# Mutating a Nanobody Against a Peptidase M15A C-Terminal Domain

The target is a peptidase M15A C-terminal domain-containing protein from Gammaproteobacteria, possibly one domain of a longer chain: MLALKDNTVKIPNGIALMFAMTVVDQIYEANGVETTVITSCQDGKHSLTSLHYAGQAFDVRTWTLPKGVSPKEIVRQIRAKLNIHFDVVLESDHIHVEFQPRYSE
The binder is a nanobody of 117 residues, and this was its starting sequence: QVQLQESGGGLVQPGGSLRLSCAASGSNFIFLYEGWYRQAPGKQRELVAAITSGGDTNYADSVKGRFTISRDNAKNTVYLQMNSLKPEDTAVYYCTAFIREYRQDYWGQGTQVTVSS

Computed backbone of the complex, before any changes:
């Protein structure tokens, strides 16, 4: 189940990010996490060029993952389910998911 | 400019079915993501179903097993087949797409679906 950290999290309206959020939620649930917490979207403080401010990124909490579940393995599973239009980066206390649409031939 | 046009909404009894269509004007572009959102009165807009250019689909938990999203590439049209409709499915349904060439989201004007006895 998707949840927001609190009412300061601003979910963007774009279909690509919502699709990605549902994929992350499915992977978290499959790994024993009932609630997938989105900790940042357009809210918070980020670099001036951050895709969070453009509504093209979100962060998901990792410290709710059960002991024995590797965050690196979760990132691998997310990358396998999302296509080349997403960058997935493991950070200290969250996974950063970023929509970077690419021209493919 | 690309425009999305929904059709197929209406009044239906509980347990009934409807098929929504979303046709895109224009040609020579790729939908990376397409989907349906809905918004009931007094509620926030929610994702119902999504489909990728590769054919992968996702659904809201509340509609899994009842709704099916599909795409006809030749007609530039996405469909939402809605079966076993319930009163709680009553909402305005919006088609949306992210188009690769324009790198932005597009929205239809919405179509009303009312499930009532």
């Amino acid at each position: 189940m998707l949840a927001l950290k609190d009412n300061t999290v601003k979910i963007p309206n774009g279909i690509a990010l919502m699709f990605a959020m549902t994929v992350v939620d499915q992977i978290y649930e499959a790994n024993g996490v009932e609630t997938t917490v989105i900790t940042s979207c357009q809210d918070g403080k980020h670099s001036l060029t951050s895709l969070h401010y453009a509504g093209q990124a979100f962060d998901v909490r990792t410290w709710t993952l059960p002991k024995g579940v590797s965050p690196k393995e979760i990132v691998r599973q997310i990358r396998a389910k999302l296509n080349i239009h997403f960058d997935v980066v493991l950070e200290s206390d969250h996974i950063h998911v970023e929509f970077q649409p690419r021209y493919s031939e | 400019q690309v425009q999305l046009q929904e059709s197929g909404g209406g009044l239906v009894q509980p347990g009934g079915s409807l098929r929504l269509s979303c046709a895109a004007s224009g040609s020579n572009f790729i939908f990376l993501y397409e989907g349906w959102y809905r918004q009931a009165p007094g509620k926030q807009r929610e994702l119902v179903a999504a489909i990728t250019s590769g054919g992968d689909t996702n659904y809201a938990d509340s509609v899994k097993g009842r709704f099916t999203i599909s795409r006809d590439n030749a007609k530039n049209t996405v469909y939402l087949q809605m079966n076993s409709l319930k009163p709680e499915d009553t909402a305005v349904y919006y088609c949306t797409a992210f188009i690769r060439e324009y790198r932005q989201d597009y929205w239809g004007q919405g179509t009303q679906v009312t499930v009532s006895s």

Both chains are numbered sequentially from their first residue, so binder positions do not follow antibody numbering schemes. All structures and binding outcomes here were computed, not measured, and whether any of these designs binds in reality is unknown.

The site on the target was largely greasy. I15, A16, M18 and F19 lined a helix, with T22 and Q26 further along it. F86 and F99 came from strands, while N83, H85, P101, R102 and Y103 sat in loops at the edge. In the starting model, the binder's Y33 in CDR1 reached into the middle of this surface. T52 and N58 in CDR2 covered F19, and T96 in CDR3 met I15. Further along CDR3, F98, R100 and R103 faced the target's P101 and Y103 region. Framework residues Y37 and L47 rested on I15 and M18, and W107 on N13.

## The central pocket under CDR1

The first mutant combined Y33V and F98I. The binder's Y33 lay against the target's I15, A16, F19, F86 and F99 and hydrogen-bonded to N83, while F98 covered F99 and P101. Together, the mutations brought a large predicted loss. Neither new side chain settled into a clear position in the model. Both swaps gave up an aromatic ring at a site rich in phenylalanine, which may be the reason, but the pair cannot be separated.

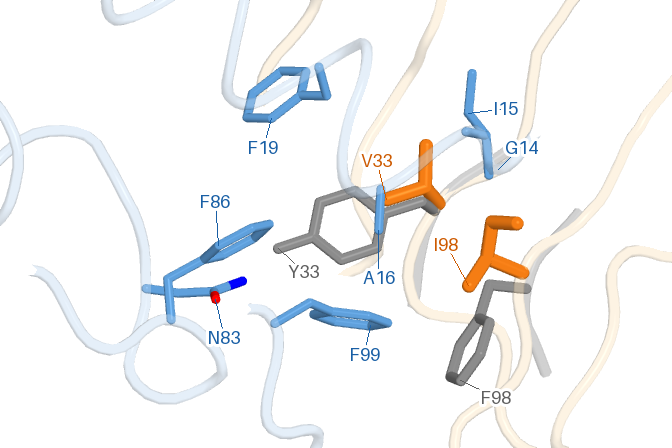
Y33V and F98I laid onto the earlier design's pose, with the old side chains in gray, the new ones in orange and target residues including I15, F19, N83, F86 and F99 in blue. Dashes in these pictures mark polar contacts in a single prediction; only those that persist from model to model count as bonds in the text.

Next came Y33R alone, at the same central position with the same contacts. It was predicted to be strongly damaging, and the model gave no reliable placement for the arginine. A likely reason is that a positive charge was poorly matched to a pocket formed mostly by I15, A16, F19, F86 and F99.

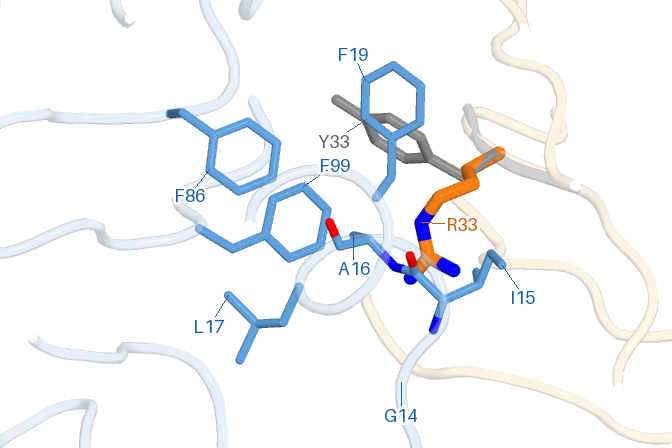
Y33R laid onto the earlier design's pose, near the target's I15, A16, F19, F86 and F99.

The third mutant paired Y33H with R100L. Before the change, Y33 filled the central pocket and R100, in CDR3, touched only the target's Y103. Computed binding went up, so both mutations were carried forward in the current lead. H33 still touched A16, F19, F86 and F99 but lost the hydrogen bond to N83, while L100 spread over P101, R102 and Y103. I30 also met Y103, and L32 reached P101. Histidine kept an aromatic ring in the pocket and leucine added greasy surface at the rim, which may explain the gain, though the two were never tested apart.

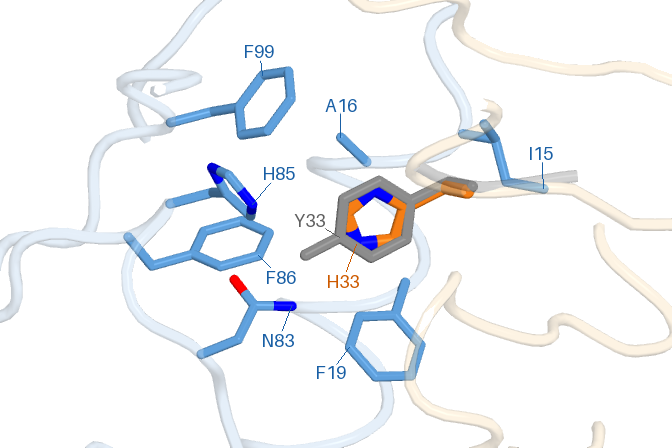
Y33H in the central pocket, with the target's I15, A16, F19, N83, H85, F86 and F99.

## The CDR3 arm and the target's edge loop

T52E and L100I were then made together. In the current lead, T52 of CDR2 rested on the target's F19, and L100 covered P101, R102 and Y103. The result was a large predicted loss. E52 stayed against F19, but I100 kept only Y103, with its backbone now hydrogen-bonding there. I30 and L32 also lost contacts with this loop. Placing a negative charge on greasy F19 may have hurt, as may the poorer packing of isoleucine; the pair does not say which mattered.

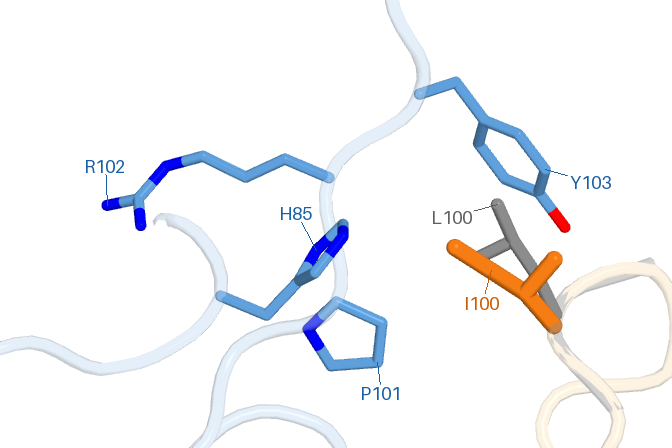
L100I in CDR3, beside the target's H85, P101, R102 and Y103.

F98W changed the CDR3 aromatic that sat on the target's F99 and P101. The mutation was predicted to be very harmful. W98 touched the same two residues, so its own contacts do not explain the drop. However, I30 lost Y103 and L32 lost P101, and the bulkier ring may have disturbed the fit around it.

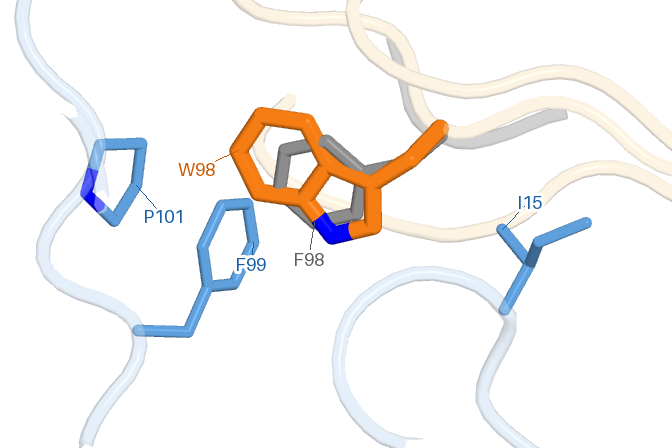
F98W in CDR3, with the target's I15, F99 and P101.

E101R reversed a charge beside L100, at a position that only grazed the target's Y103. Computed binding went down, though less steeply than for F98W. R101 made no lasting contact, and L32 let go of P101. So slight a contact explains little; the switch from negative to positive charge is the plainest suspect.

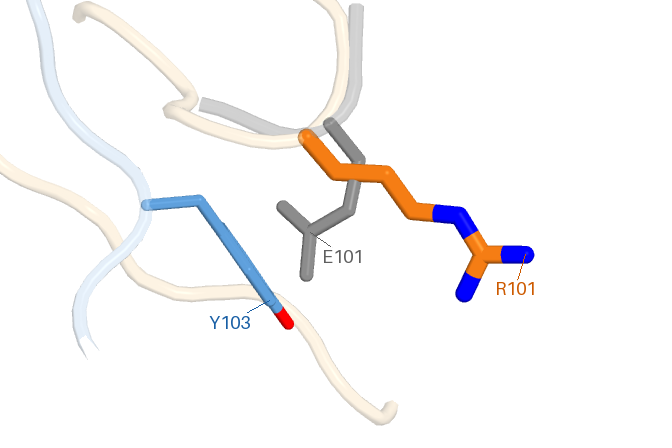
E101R in CDR3, near the target's Y103.

## Where CDR1 meets CDR3

L32F and E101F were introduced together. L32, in CDR1, lay on the target's H85, F99 and P101, while E101 still only brushed Y103. This mutant showed a large predicted loss, with both phenylalanines left in uncertain positions. Extra bulk at position 32 was one possible cause, and the loss of a negative charge at 101 another.

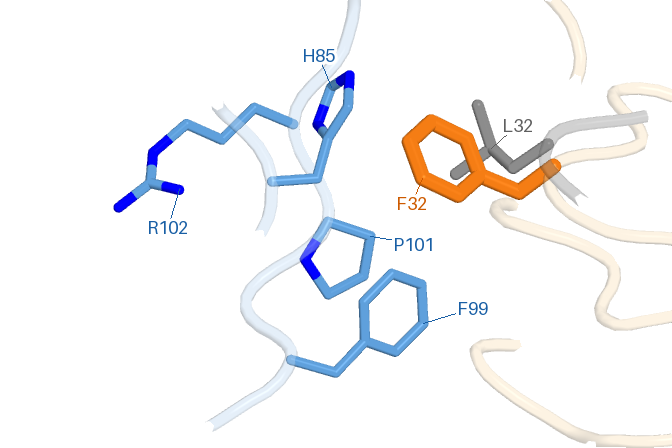
L32F in CDR1, with the target's H85, F99, P101 and R102.

L32F was then tested by itself, against the same H85, F99 and P101 contacts. On its own it was predicted to be severely damaging, so this mutation was enough to spoil the current lead without any help from E101F. The new ring again had no dependable placement. Leucine and phenylalanine are both greasy, which makes size a likelier problem than polarity.

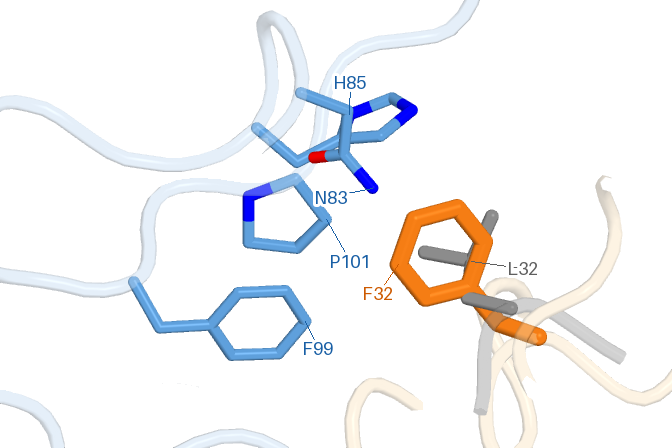
L32F alone in CDR1, with the target's N83, H85, F99 and P101.

L100I returned in a new pairing, with E101P. L100 covered the target's P101, R102 and Y103, and E101 had its faint touch on Y103. Computed binding fell sharply, and neither residue was placed with confidence. Proline restricts the backbone and may have bent the loop, but isoleucine could equally be at fault, since L100I was tested only with partners.

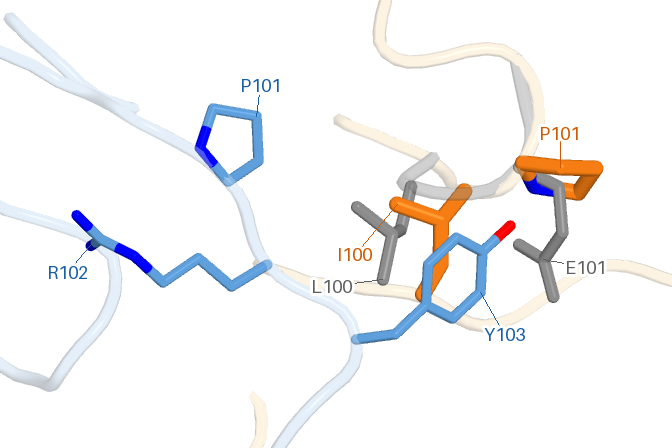
L100I and E101P laid onto the earlier design's pose, near the target's P101, R102 and Y103.

## The core beside I15

G35N and F98N came next. G35, at the end of CDR1, lightly touched the target's I15, while F98 covered F99 and P101. The pair was predicted to be very harmful, and neither asparagine found a clear position. Polar asparagine is a poor substitute for an aromatic ring against F99 and P101, which makes F98N a plausible cause, though G35N cannot be cleared.

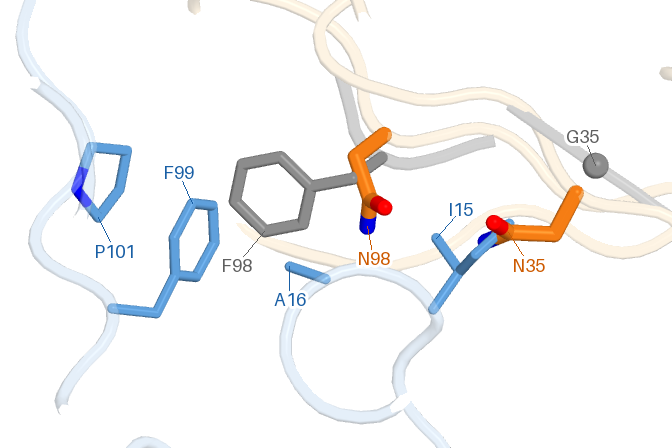
G35N and F98N laid onto the earlier design's pose, with the target's I15, A16, F99 and P101.

The following mutant joined E34R in CDR1 to D105L in CDR3. E34 made slight contact with the target's I15, and D105 with G14 and I15. A large predicted loss followed, with no trustworthy position for either new side chain. Contacts this weak do not account for the size of the drop. Both mutations removed a negative charge, which may have mattered within the binder itself.

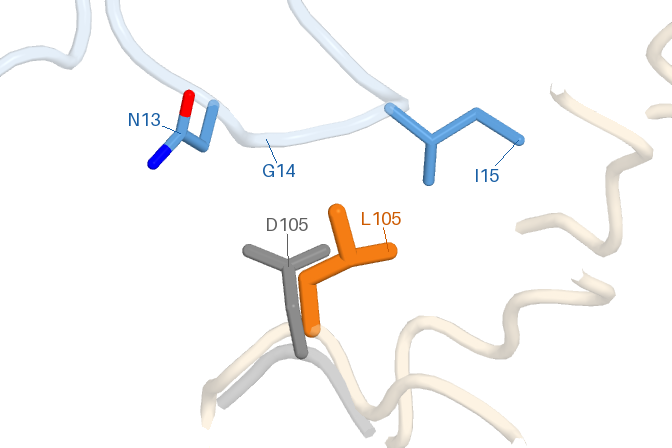
D105L laid onto the earlier design's pose, near the target's N13, G14 and I15.

E34P was then combined with T52G. E34 again had only its light touch on the target's I15, whereas T52 rested on F19. Computed binding dropped heavily, and the model was unsure of both positions. Glycine has no side chain to cover F19 and proline stiffens the backbone, so either could have contributed.

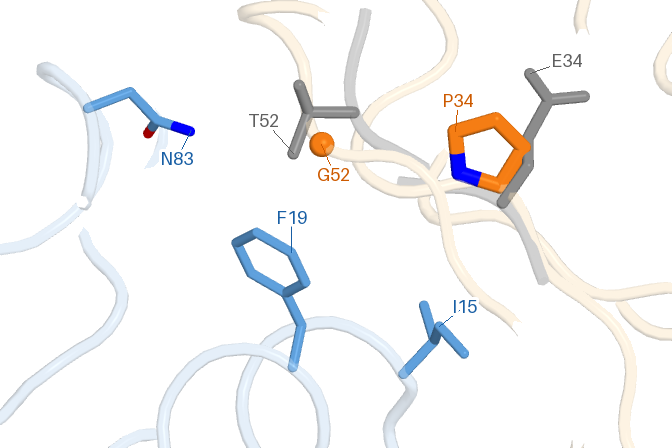
E34P and T52G, with the target's I15, F19 and N83.

D56N and F98L formed the next pair. D56, in CDR2, had no steady contact with the target, while F98 held its place on F99 and P101. This mutant too was predicted to be strongly damaging, with neither replacement clearly placed. Leucine is greasy but has no aromatic ring, so the ring at 98 may be what counted; D56N remains a less obvious suspect.

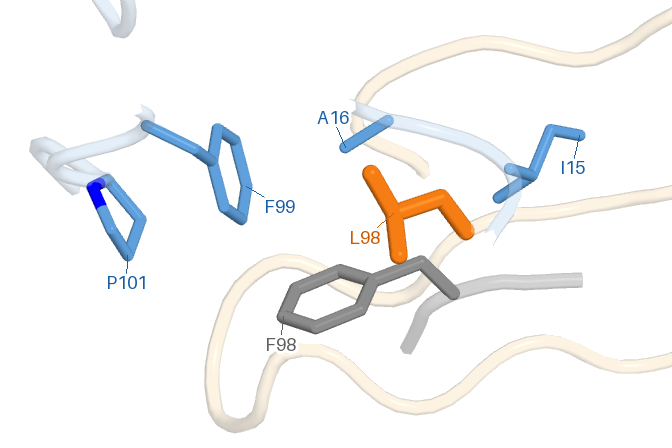
F98L in CDR3, with the target's I15, A16, F99 and P101.

G35Y and T96S altered two neighbors of the target's I15: G35 grazed it, and T96, at the base of CDR3, lay directly against it. The outcome was a large predicted loss, and the model could place neither side chain firmly. Tyrosine is far larger than glycine, so crowding is a reasonable guess, but the smaller serine may also have played a part.

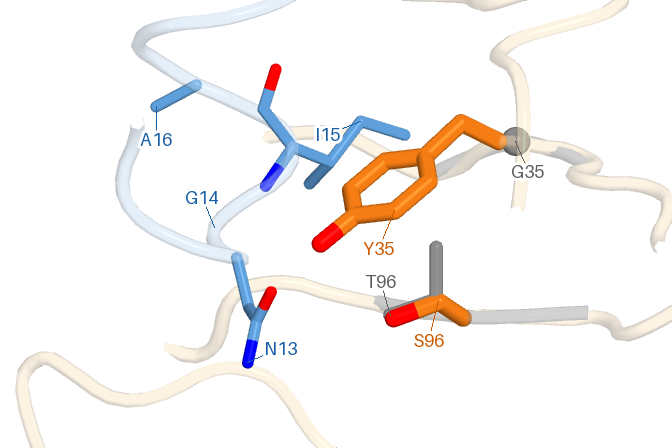
G35Y and T96S laid onto the earlier design's pose, near the target's N13, G14, I15 and A16.

## The CDR2 edge and the base of CDR3

N58V was made alone. N58, in CDR2, sat on the target's F19 and T22 and hydrogen-bonded to Q26. The mutation was predicted to be advantageous, and V58 joined H33 and L100 in the current lead. Valine kept the contacts with F19 and T22 but gave up the hydrogen bond, and L32 no longer reached P101. A greasy side chain probably suited F19 better than a polar one, by enough to outweigh the lost bond.

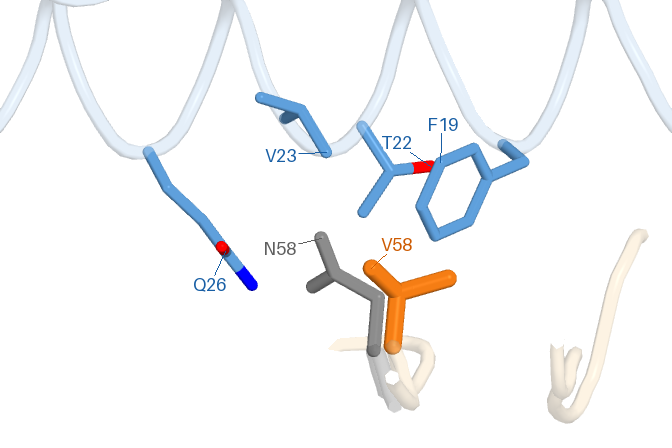
N58V in CDR2, with the target's F19, T22, V23 and Q26.

T96N returned to the base of CDR3, where T96 lay on the target's I15. It was predicted to be very harmful, so T96 stayed. N96 still touched I15 and even gained a side-chain hydrogen bond to its backbone, so the contacts do not explain the loss. Asparagine is larger and more polar than threonine, which may have cost more than the new bond returned.

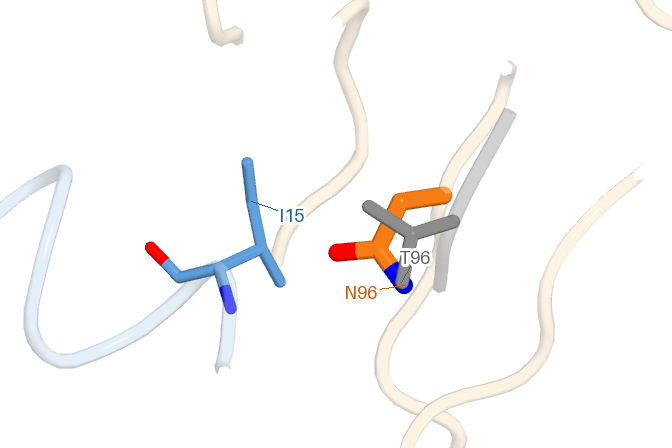
T96N at the base of CDR3, beside the target's I15.

## The final lead

The best design carried Y33H, N58V and R100L, and its predicted gain over the starting nanobody was large. The model's confidence in its interface was only moderate. Its sequence was: QVQLQESGGGLVQPGGSLRLSCAASGSNFIFLHEGWYRQAPGKQRELVAAITSGGDTVYADSVKGRFTISRDNAKNTVYLQMNSLKPEDTAVYYCTAFILEYRQDYWGQGTQVTVSS

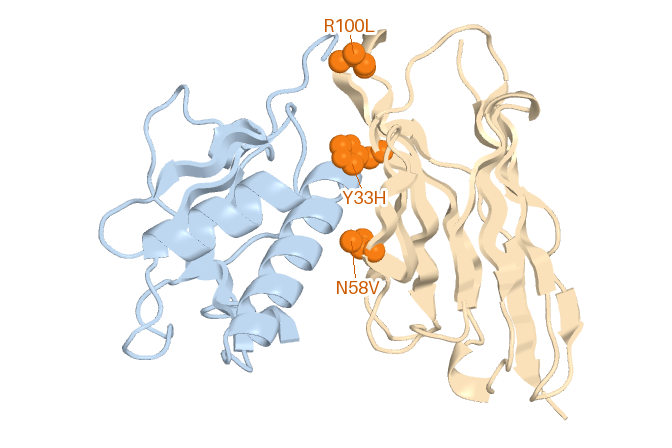
The whole final complex, with the target in pale blue, the binder in pale orange and the side chains that differ from the start shown as orange spheres.

## What this target wants from a binder

The predictions favor a greasy, closely fitted surface with an aromatic residue at its center. At position 33, histidine appeared in the best design, while arginine alone, and valine in a pair, went with large predicted losses. The benefit of histidine over tyrosine remains unproven, because it arrived together with R100L.

On CDR3, position 98 favored phenylalanine against the target's F99 and P101. Tryptophan failed alone in the predictions, and isoleucine, leucine and asparagine failed in pairs. Position 100 favored leucine across P101, R102 and Y103; isoleucine did poorly both times, but always with a partner. Position 96 favored the small threonine against I15, with asparagine clearly disfavored and serine less certain.

On CDR1, leucine suited position 32, where phenylalanine alone was enough for a large predicted loss. On CDR2, valine at 58 gave the one gain that can be credited to a single mutation, and T52 was best left on F19, though its replacements were tested only in pairs.

Things to avoid, then, are charge in the central pocket, extra bulk at 32 or 98, and a positive charge at 101. Changes at E34, G35 and D105 also call for caution, although their individual effects are unknown. One untested point remains: the binder's D61 lay near the target's D25, and two like charges may repel. Finally, a new hydrogen bond did not rescue T96N, and losing one did not sink N58V. In these predictions, fit and greasy contact appeared to matter more than the number of hydrogen bonds.